# Reading a PIN-domain surface: greasy helix, charged rim, open loop backbone

The chemical problem here is a mixed surface. The target offers a patch of aromatic and aliphatic side chains that wants to be covered, but charges of both signs sit around that patch, and the loops beside it expose backbone groups that want hydrogen-bond partners. A binder that is only greasy wastes the rim, and one that is only polar wastes the middle.

The target is a PIN domain-containing protein from Pediococcus, and the binder is a 74-residue helical minibinder. All structures and binding outcomes below are computed predictions, not laboratory measurements.

Target sequence: MTKKVNPEVIKYWNNENILVDTNIWLYIYGPEYVDAPKKYSNTFFNMLENGANFYWNFSIISEFINRSTRLSYAAYLKSEGHLREEFDYKRNYRPTQHFKEHYDQAISDIQEILKIATVVQTSKESIENSVNHLSMLDFNDDIIIKDSLINNLNIFTADRDYLSYPDENLKIYCI

Starting binder sequence: SILMIYYARLEAAKTEEEIEEVFREIVEYLRDNGYDEDADELEEVYRQHGFNKQVMLRAVKRILAKELWKERQR

Predicted structure:
């Protein structure tokens, strides 16, 4: 089983290499309607201030923008009183100014995150390891784990599903 | 960091008056320390959205991340 570590009790992160999962990025940068627990936001800022080296991969970047715009769509449906079956994401929502503004914001957020986090390029080896060594996790989560193991990164996430992965070498910072 | 203290106060604020007080202190802090672009960004958020707490929190978190990173690079 992976090793769970509570990051709240750690002050100094000097050169620790941490792959930061999508849910954490959404707590910091995501649209205003993300319910972001302050314990995760505070931990993120403590890590940043005290020497953690942040990483993310393409899967995390892609998920960030997709989830940001899907959250914006859900908020738009609620605020405008649209039923989902009456107001399609691609046909009706994407052409709106609300989508354009939120998409542009998510792009701007990615540009800011690129300044503070290093991109891990998912290798053929990571993909092969995921395909050949299936877990009970979502495939995208499995890629994140394999990128972490190959690159000797620890994972910061709010998703407790990572704790079920059968590898004692994988350290998960989760609260 | 002083911005982390302001962020915590903004998160604890319950009324528009409390949110406005923290907002004004943050803007003053940013300008007093030469972070005029951040102060301008935060004032624009206010002009567009008023004292909506979640919108303000998001703006302050983005500013905090940016400024903590800059401090680390010194």
């Amino acid at each position: 089983m992976t090793k769970k570590v509570n990051p709240e009790v750690i002050k100094y992160w000097n050169n620790e290499n941490i792959l930061v999962d999508t849910n954490i990025w959404l707590y910091i940068y995501g649209p205003e309607y993300v319910d972001a627990p302050k314990k995760y936001s505070n931990t993120f800022f403590n890590m940043l201030e005290n020497g953690a080296n942040f990483y993310w991969n393409f899967s995390i970047i892609s998920e960030f923008i997709n989830r940001s715009t899907r959250l914006s769509y859900a908020a738009y449906l609620k605020s405008e009183g649209h039923l989902r079956e009456e107001f399609d994401y691609k046909r009706n929502y994407r052409p709106t100014q609300h989508f354009k503004e939120h998409y542009d914001q998510a792009i701007s957020d990615i540009q800011e995150i690129l300044k503070i986090a290093t991109v891990v390029q998912t290798s053929k080896e990571s993909i092969e390891n995921s395909v050949n060594h299936l877990s009970m996790l979502d495939f995208n989560d499995d890629i994140i784990i394999k990128d972490s193991l190959i690159n000797n990164l620890n994972i910061f996430t709010a998703d407790r599903d990572y704790l079920s992965y059968p590898d004692e070498n994988l350290k998960i910072y989760c609260i | 960091s002083i911005l982390m203290i302001y962020y915590a106060r903004l998160e604890a604020a319950k009324t528009e008056e409390e949110i406005e007080e923290v907002f004004r202190e943050i803007v003053e802090y940013l300008r007093d320390n030469g972070y005029d672009e951040d102060a301008d960004e935060l004032e624009e958020v206010y002009r567009q959205h008023g004292f909506n707490k979640q919108v303000m929190l998001r703006a302050v978190k983005r500013i905090l991340a940016k400024e903590l990173w800059k401090e680390r690079q010194r």

On the target, F45, L48 and I116 supply much of the grease, K38 is a positive charge, and E32, E49 and D109 are negative. In the starting model, the binder's helix 4 does most of the work. R58 and R72 reach target backbone, R58 and R62 pair with D109, and L64, L68 and W69 cover the greasy patch. Helix 1 adds M4 against F45 and E11 against K38.

## Helix 4 across the loop backbone and F45

The first mutant carries R58→N/R72→Q. Its binding strength seems far lower than the starting design's, by prediction, so the start remains the incumbent. R58 hydrogen-bonds to the backbone of target Y29 and G30 and forms a salt bridge with D109, while R72 holds the backbone of L48 and A52 as well as N53. The model finds no dependable placement for either new side chain. Both substitutions remove a positive charge and shorten the reach, which probably hurts, though the pair can't be split.

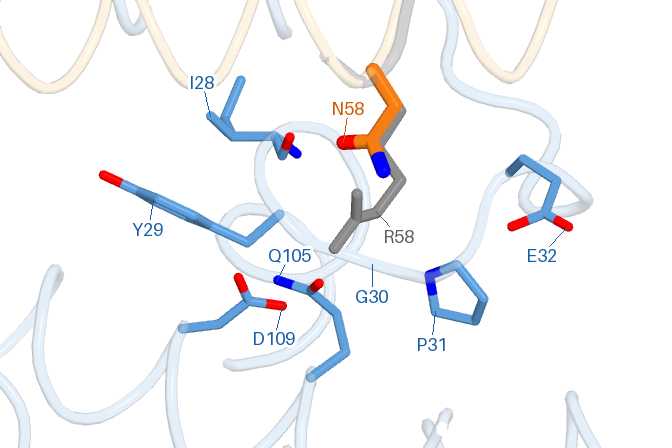
Close-up of R58→N laid onto the earlier design's pose, with the old side chain in gray, the new one in orange and target residues including Y29, G30, P31 and D109 in blue. The close-ups each come from a single predicted structure, whose polar contacts are dashed; the text counts only contacts that most of the models share.

Next comes R58→H/L68→F, tried on the same start. This variant is annotated as strongly affinity-lowering in the predictions, and it is dropped. H58 now hydrogen-bonds to the backbone of target I28 and touches I28 and Y33, but the link to D109 is gone. F68 keeps E49 and loses F45 and L48, which L68 had covered. The whole pose shifts, and V55, K61 and R62 lose their listed contacts with E32, Y27 and D109. Histidine is shorter than arginine and mostly neutral, so it is probably a poor stand-in at 58; how much F68 adds is unknown.

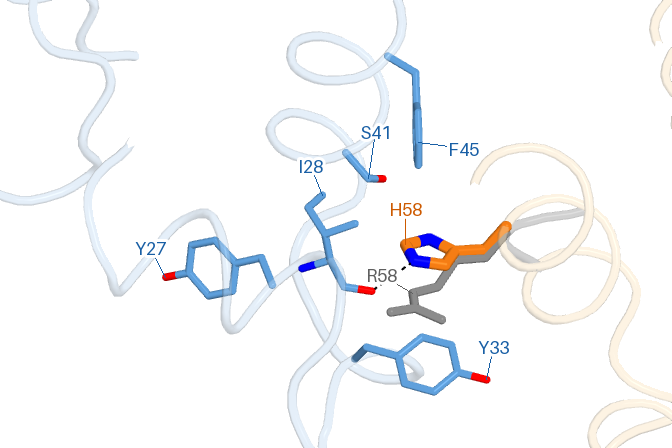
Close-up of R58→H, with the old binder laid onto the new pose and target residues Y27, I28, Y33, S41 and F45 drawn.

The third mutant has a single substitution, K61→Y. If we introduce it, what we will see is much looser binding, according to the model, and the incumbent stays. K61 hydrogen-bonds to the backbone of target Y27 and lies against F45. Y61 gets no settled position here. An aromatic ring next to F45 sounds reasonable on paper, so the contacts alone don't explain the size of the drop.

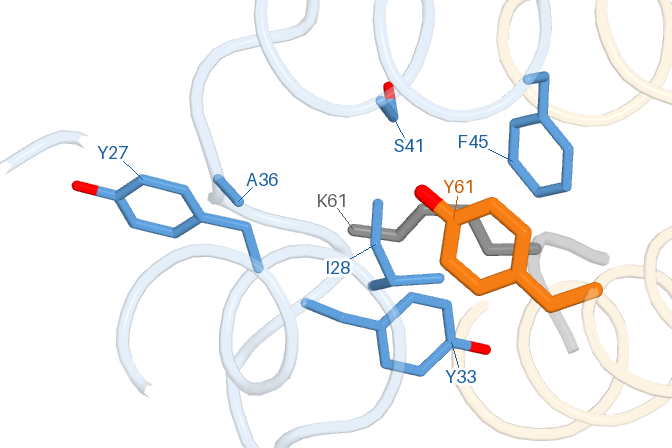
Close-up of K61→Y, with target residues Y27, I28, Y33, A36, S41 and F45 drawn.

R58→Q/L68→I goes back to two positions already visited. Introduced into the binder, the pair gives a predicted affinity that is badly compromised, and neither substitution is kept. The model can't place Q58 or I68 with any assurance, so there are no new contacts to interpret. Glutamine is polar but uncharged, so it can't replace the salt bridge from R58 to D109, which may be part of the loss.

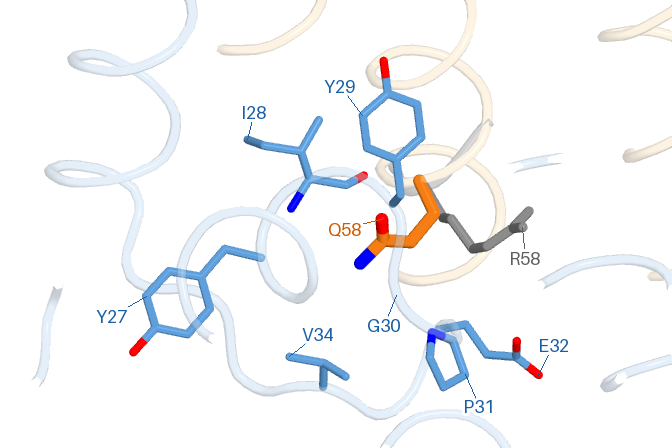
Close-up of R58→Q laid onto the earlier design's pose, with target residues Y27, I28, Y29, G30, P31, E32 and V34 drawn.

Then R62→F/A65→D. This mutant probably binds less strongly, as modelled; the drop is plain rather than drastic, and the incumbent holds. R62 lies against target Y29 and pairs with D109, while A65 makes only faint contact with Y29, F45 and L48. F62 gathers more grease, touching I28, Y29, F44 and F45, and D65 sits against F45, all in a different pose. Phenylalanine has no charge to offer D109, a likely cost, but A65→D changes at the same time and may share the blame.

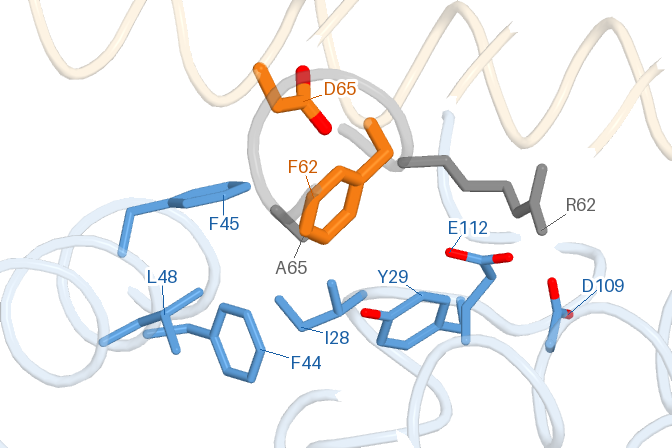
Close-up of R62→F/A65→D, with target residues I28, Y29, F44, F45, L48, D109 and E112 drawn.

Q54→F/K61→H follows. Predicted binding strength for this variant seems far lower than the incumbent's, so it is not carried forward. Q54 rests on target E32, and K61 has its Y27 backbone bond and its F45 contact. Neither F54 nor H61 settles into a trustworthy position. Phenylalanine offers nothing polar to a glutamate, a plausible part of the problem, but the contacts don't separate the two substitutions.

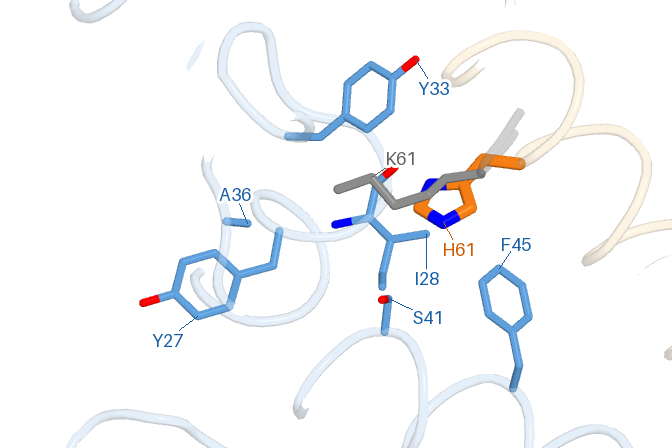
Close-up of K61→H, with target residues Y27, I28, Y33, A36, S41 and F45 drawn.

## Charges facing K38 and D109

The seventh mutant is E11→Q/R62→K. It is annotated as affinity-enhancing by the predictions and becomes the new incumbent, so Q11 and K62 are carried forward. Q11 stays on target K38 and gains a hydrogen bond with N42. K62 repeats what R62 did, lying on Y29 and pairing with D109. K61 also gains a hydrogen bond with S41, while R58 loses several contacts, including its D109 salt bridge. The amide of Q11 can suit N42, and lysine keeps the positive charge that D109 wants; which matters more is not isolated.

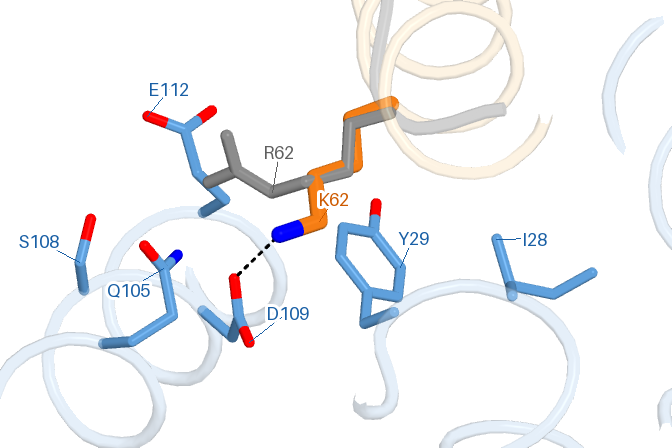
Close-up of R62→K, with target residues I28, Y29, Q105, S108, D109 and E112 drawn.

On that background, A12→D is tested alone. If we introduce it, what we will see is a predicted gain in affinity, and D12 joins the incumbent. A12 has no steady contact with the target. D12 forms a salt bridge with target K38. This is the simplest reading so far: a negative charge placed beside a positive one, with nothing else changed.

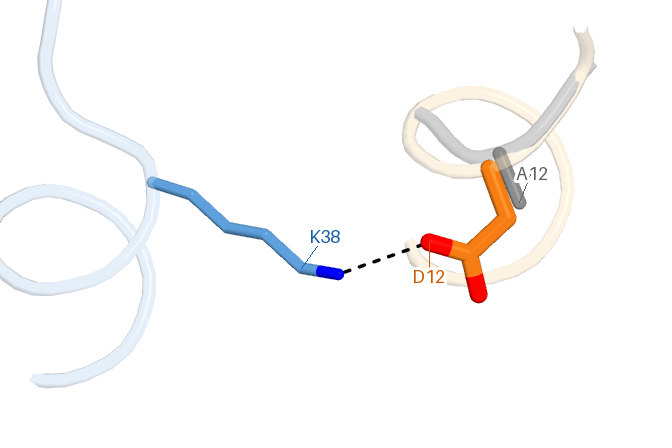
Close-up of A12→D, with target residue K38 drawn.

## Helix 4 and helix 1 around Y27, S41 and N42

R58→P/K61→Y is the next pair. Introduced into the binder, it gives a modelled affinity that is severely compromised, and the incumbent stays. In this background R58 again bonds to the backbone of Y29 and G30, with salt bridges to E32 and D109. P58 keeps only faint contact with I28, G30 and E32. Y61 still covers I28 and F45 but loses the bonds to Y27 and S41, and the pose shifts. Proline has no charge and tends to disrupt a helix, so it is a natural suspect, though not a proven one.

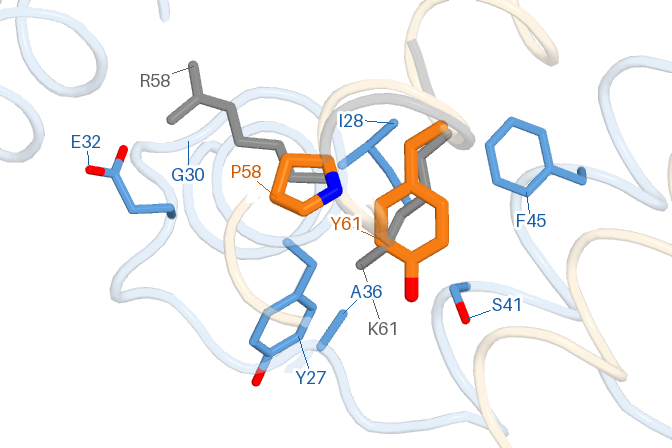
Close-up of R58→P/K61→Y, with target residues Y27, I28, G30, E32, A36, S41 and F45 drawn.

Q11→T/A65→R comes after it. This mutant probably binds much less strongly, in the model's estimate, and is dropped. Q11 had its contact with K38 and its bond to N42, and A65 was a small residue close to Y29, F45 and L48. Neither T11 nor R65 is placed with confidence. Threonine is shorter than glutamine, and arginine is far bulkier than alanine, so a lost reach or a crowded helix face could each contribute.

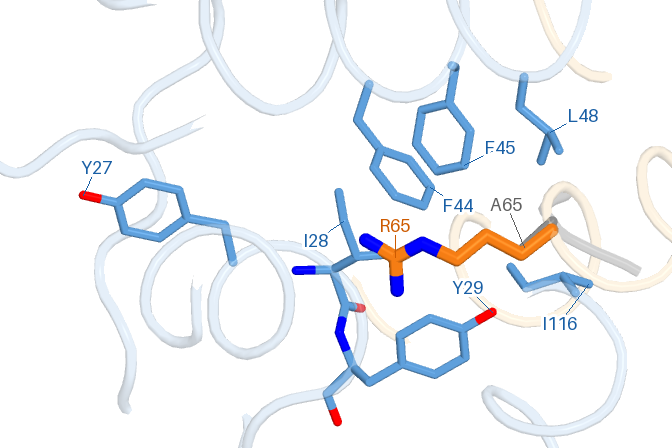
Close-up of A65→R laid onto the earlier design's pose, with target residues Y27, I28, Y29, F44, F45, L48 and I116 drawn.

A8→K/K61→Y brings tyrosine back to position 61 with a new partner. Binding strength for this variant seems higher than for the incumbent, as predicted, so K8 and Y61 are both carried forward. K8 only grazes target N42. Y61 gives up the Y27 backbone bond but covers I28, S41 and F45 and keeps a hydrogen bond with S41. Elsewhere, the binder's Y7 now bonds to N42 and M4 reaches E49, while R58 loses P31 and its E32 salt bridge. Tyrosine can be both greasy and polar, which fits this spot, yet the same substitution fared badly in the starting background, so its value seems to depend on its surroundings.

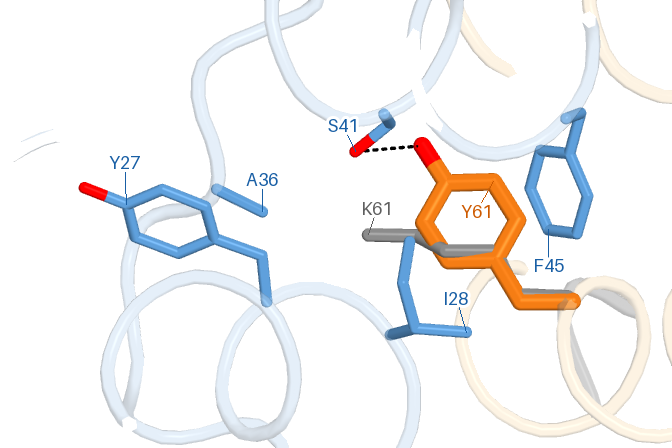
Close-up of K61→Y, with target residues Y27, I28, A36, S41 and F45 drawn.

## M4, Y7 and V55 around F45, N42 and E32

M4→F/V55→R is tried on this new incumbent. The variant is annotated as affinity-lowering in the predictions, a plain drop, and is not kept. F4 holds the same listed contacts as M4, with F45 and E49. R55 stays on target E32 and adds a salt bridge to it. The contacts look as good as before or better, so they don't explain the result.

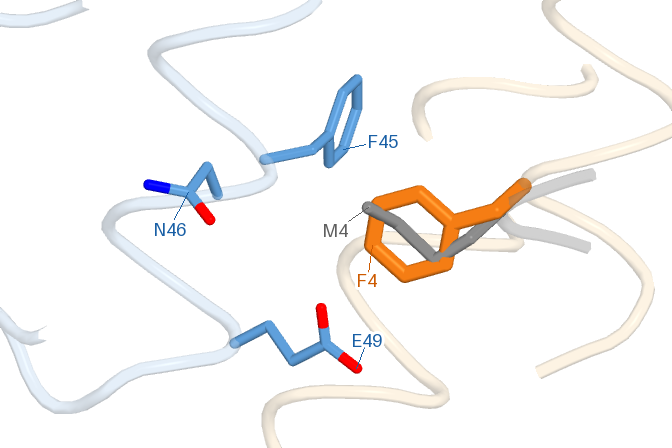
Close-up of M4→F, with target residues F45, N46 and E49 drawn.

E44→A, on the binder's helix 3, is a substitution away from the interface. If we introduce it, what we will see is steady binding, by prediction, and the incumbent is left as it is. Neither E44 nor A44 has a steady target contact. R58 loses its touch on I28 in this model, with little apparent consequence.

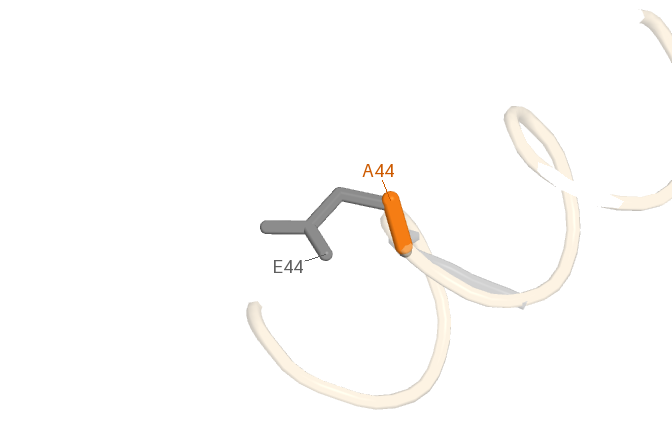
Close-up of E44→A, with no target residue close enough to be drawn.

M4→F now appears by itself. Introduced into the binder, it gives a predicted affinity that is badly compromised, and M4 remains. F4 still lies against F45 but loses E49. R58 drops its bond to the Y27 backbone, and L68 comes off F45. Phenylalanine is more rigid than methionine, so it may adapt less well to this crowded patch.

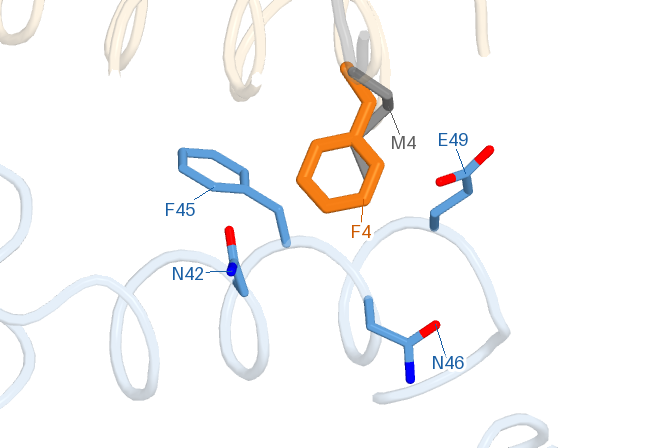
Close-up of M4→F, with target residues N42, F45, N46 and E49 drawn.

Y7→Q is another single substitution. The mutant probably binds less strongly, as computed, by a plain margin, and Y7 stays. Y7 bonds to target N42 and covers both N42 and F45. Q7 keeps the hydrogen bond and loses the covering contact. Glutamine has no aromatic ring to lay on F45, which is the likely cost.

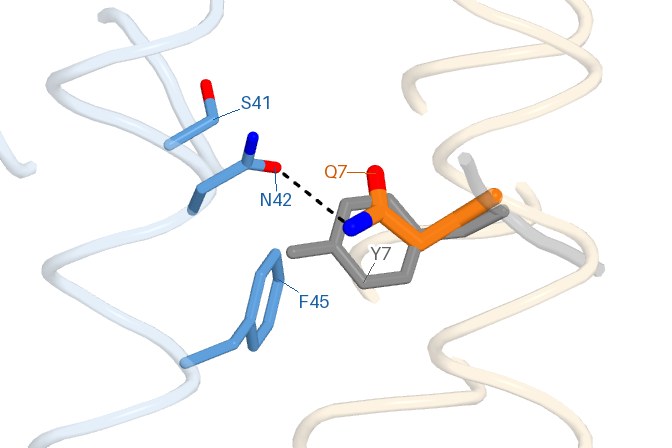
Close-up of Y7→Q, with target residues S41, N42 and F45 drawn.

M4→F/L64→F puts two phenylalanines near target F45. Predicted binding strength for the pair seems far lower than the incumbent's, and both are dropped. M4 covers F45 and E49, and L64 covers F45; the model can place neither replacement reliably. Extra bulk may crowd the patch, but M4→F alone already does badly, so the share due to F64 is unknown.

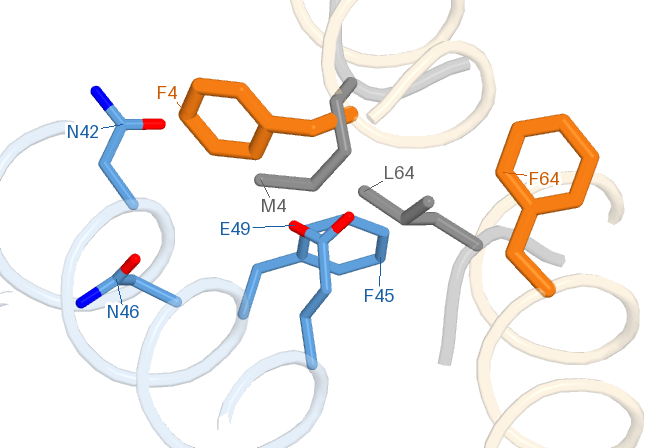
Close-up of M4→F/L64→F, with target residues N42, F45, N46 and E49 drawn.

E25→L/V55→R shows R55 without F4. The variant is annotated as affinity-preserving in the predictions, and the incumbent stays. L25, like E25, has no steady target contact. R55 again pairs with target E32, as opposite charges should, but the new salt bridge brings no visible gain. Such a bond at the rim may simply repay what it costs to strip water from both charges.

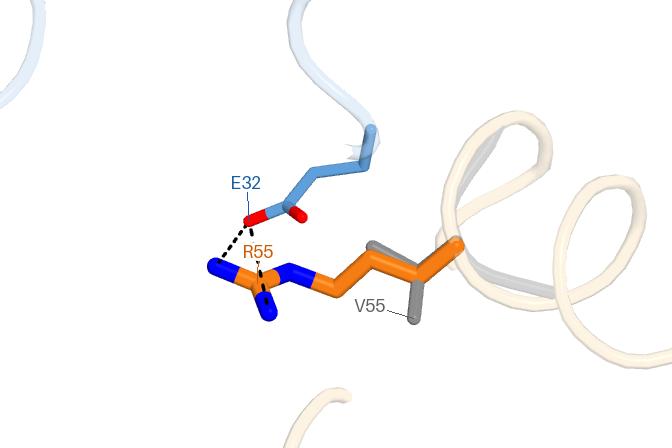
Close-up of V55→R, with target residue E32 drawn.

## The incumbent after every trial

The best design is the A8→K/K61→Y mutant, which also holds E11→Q, R62→K and A12→D. It is predicted to bind far better than the start.

Final binder sequence: SILMIYYKRLQDAKTEEEIEEVFREIVEYLRDNGYDEDADELEEVYRQHGFNKQVMLRAVYKILAKELWKERQR

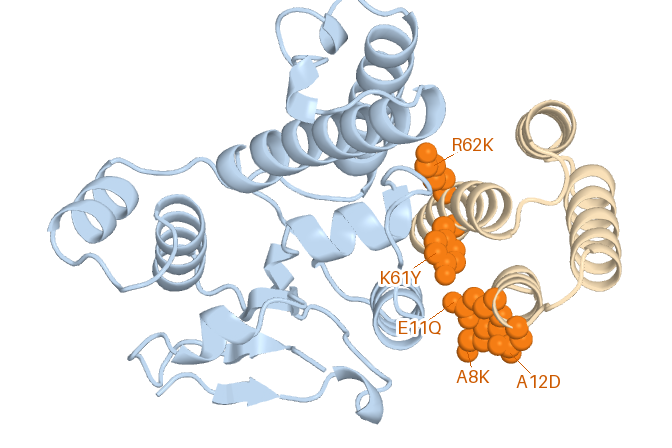
The whole final complex, with the target in pale blue, the binder in pale orange and the side chains that differ from the start as orange spheres.

## What this target wants from a binder

The predictions favor a long, positively charged side chain at 58, where arginine serves the exposed backbone around Y27, G30 and P31. Asparagine, histidine, glutamine and proline all came with large losses there, though always beside a second substitution. R72 does a similar job at L48 and A52, but was changed only once, in a pair. At 62, the favored choice is a positive charge facing D109, and lysine serves.

The greasy patch around F45 favors fitted side chains over sheer bulk. Methionine at 4 is the clearest case, since phenylalanine fares badly there even alone. Leucine at 64 and 68 is worth keeping, on weaker evidence. Position 7 favors tyrosine, which covers F45 and bonds to N42. Position 61 also takes a tyrosine, but only in the later background, so it should be judged in context.

On the K38 side, the predictions favor a negative charge at 12, the cleanest gain of all, and probably glutamine at 11. At 55, a salt bridge to E32 looks optional. What to avoid is trading charge for grease opposite D109, bulk or charge at 65 (suspected, never isolated), and the assumption that one more listed contact must raise the predicted affinity.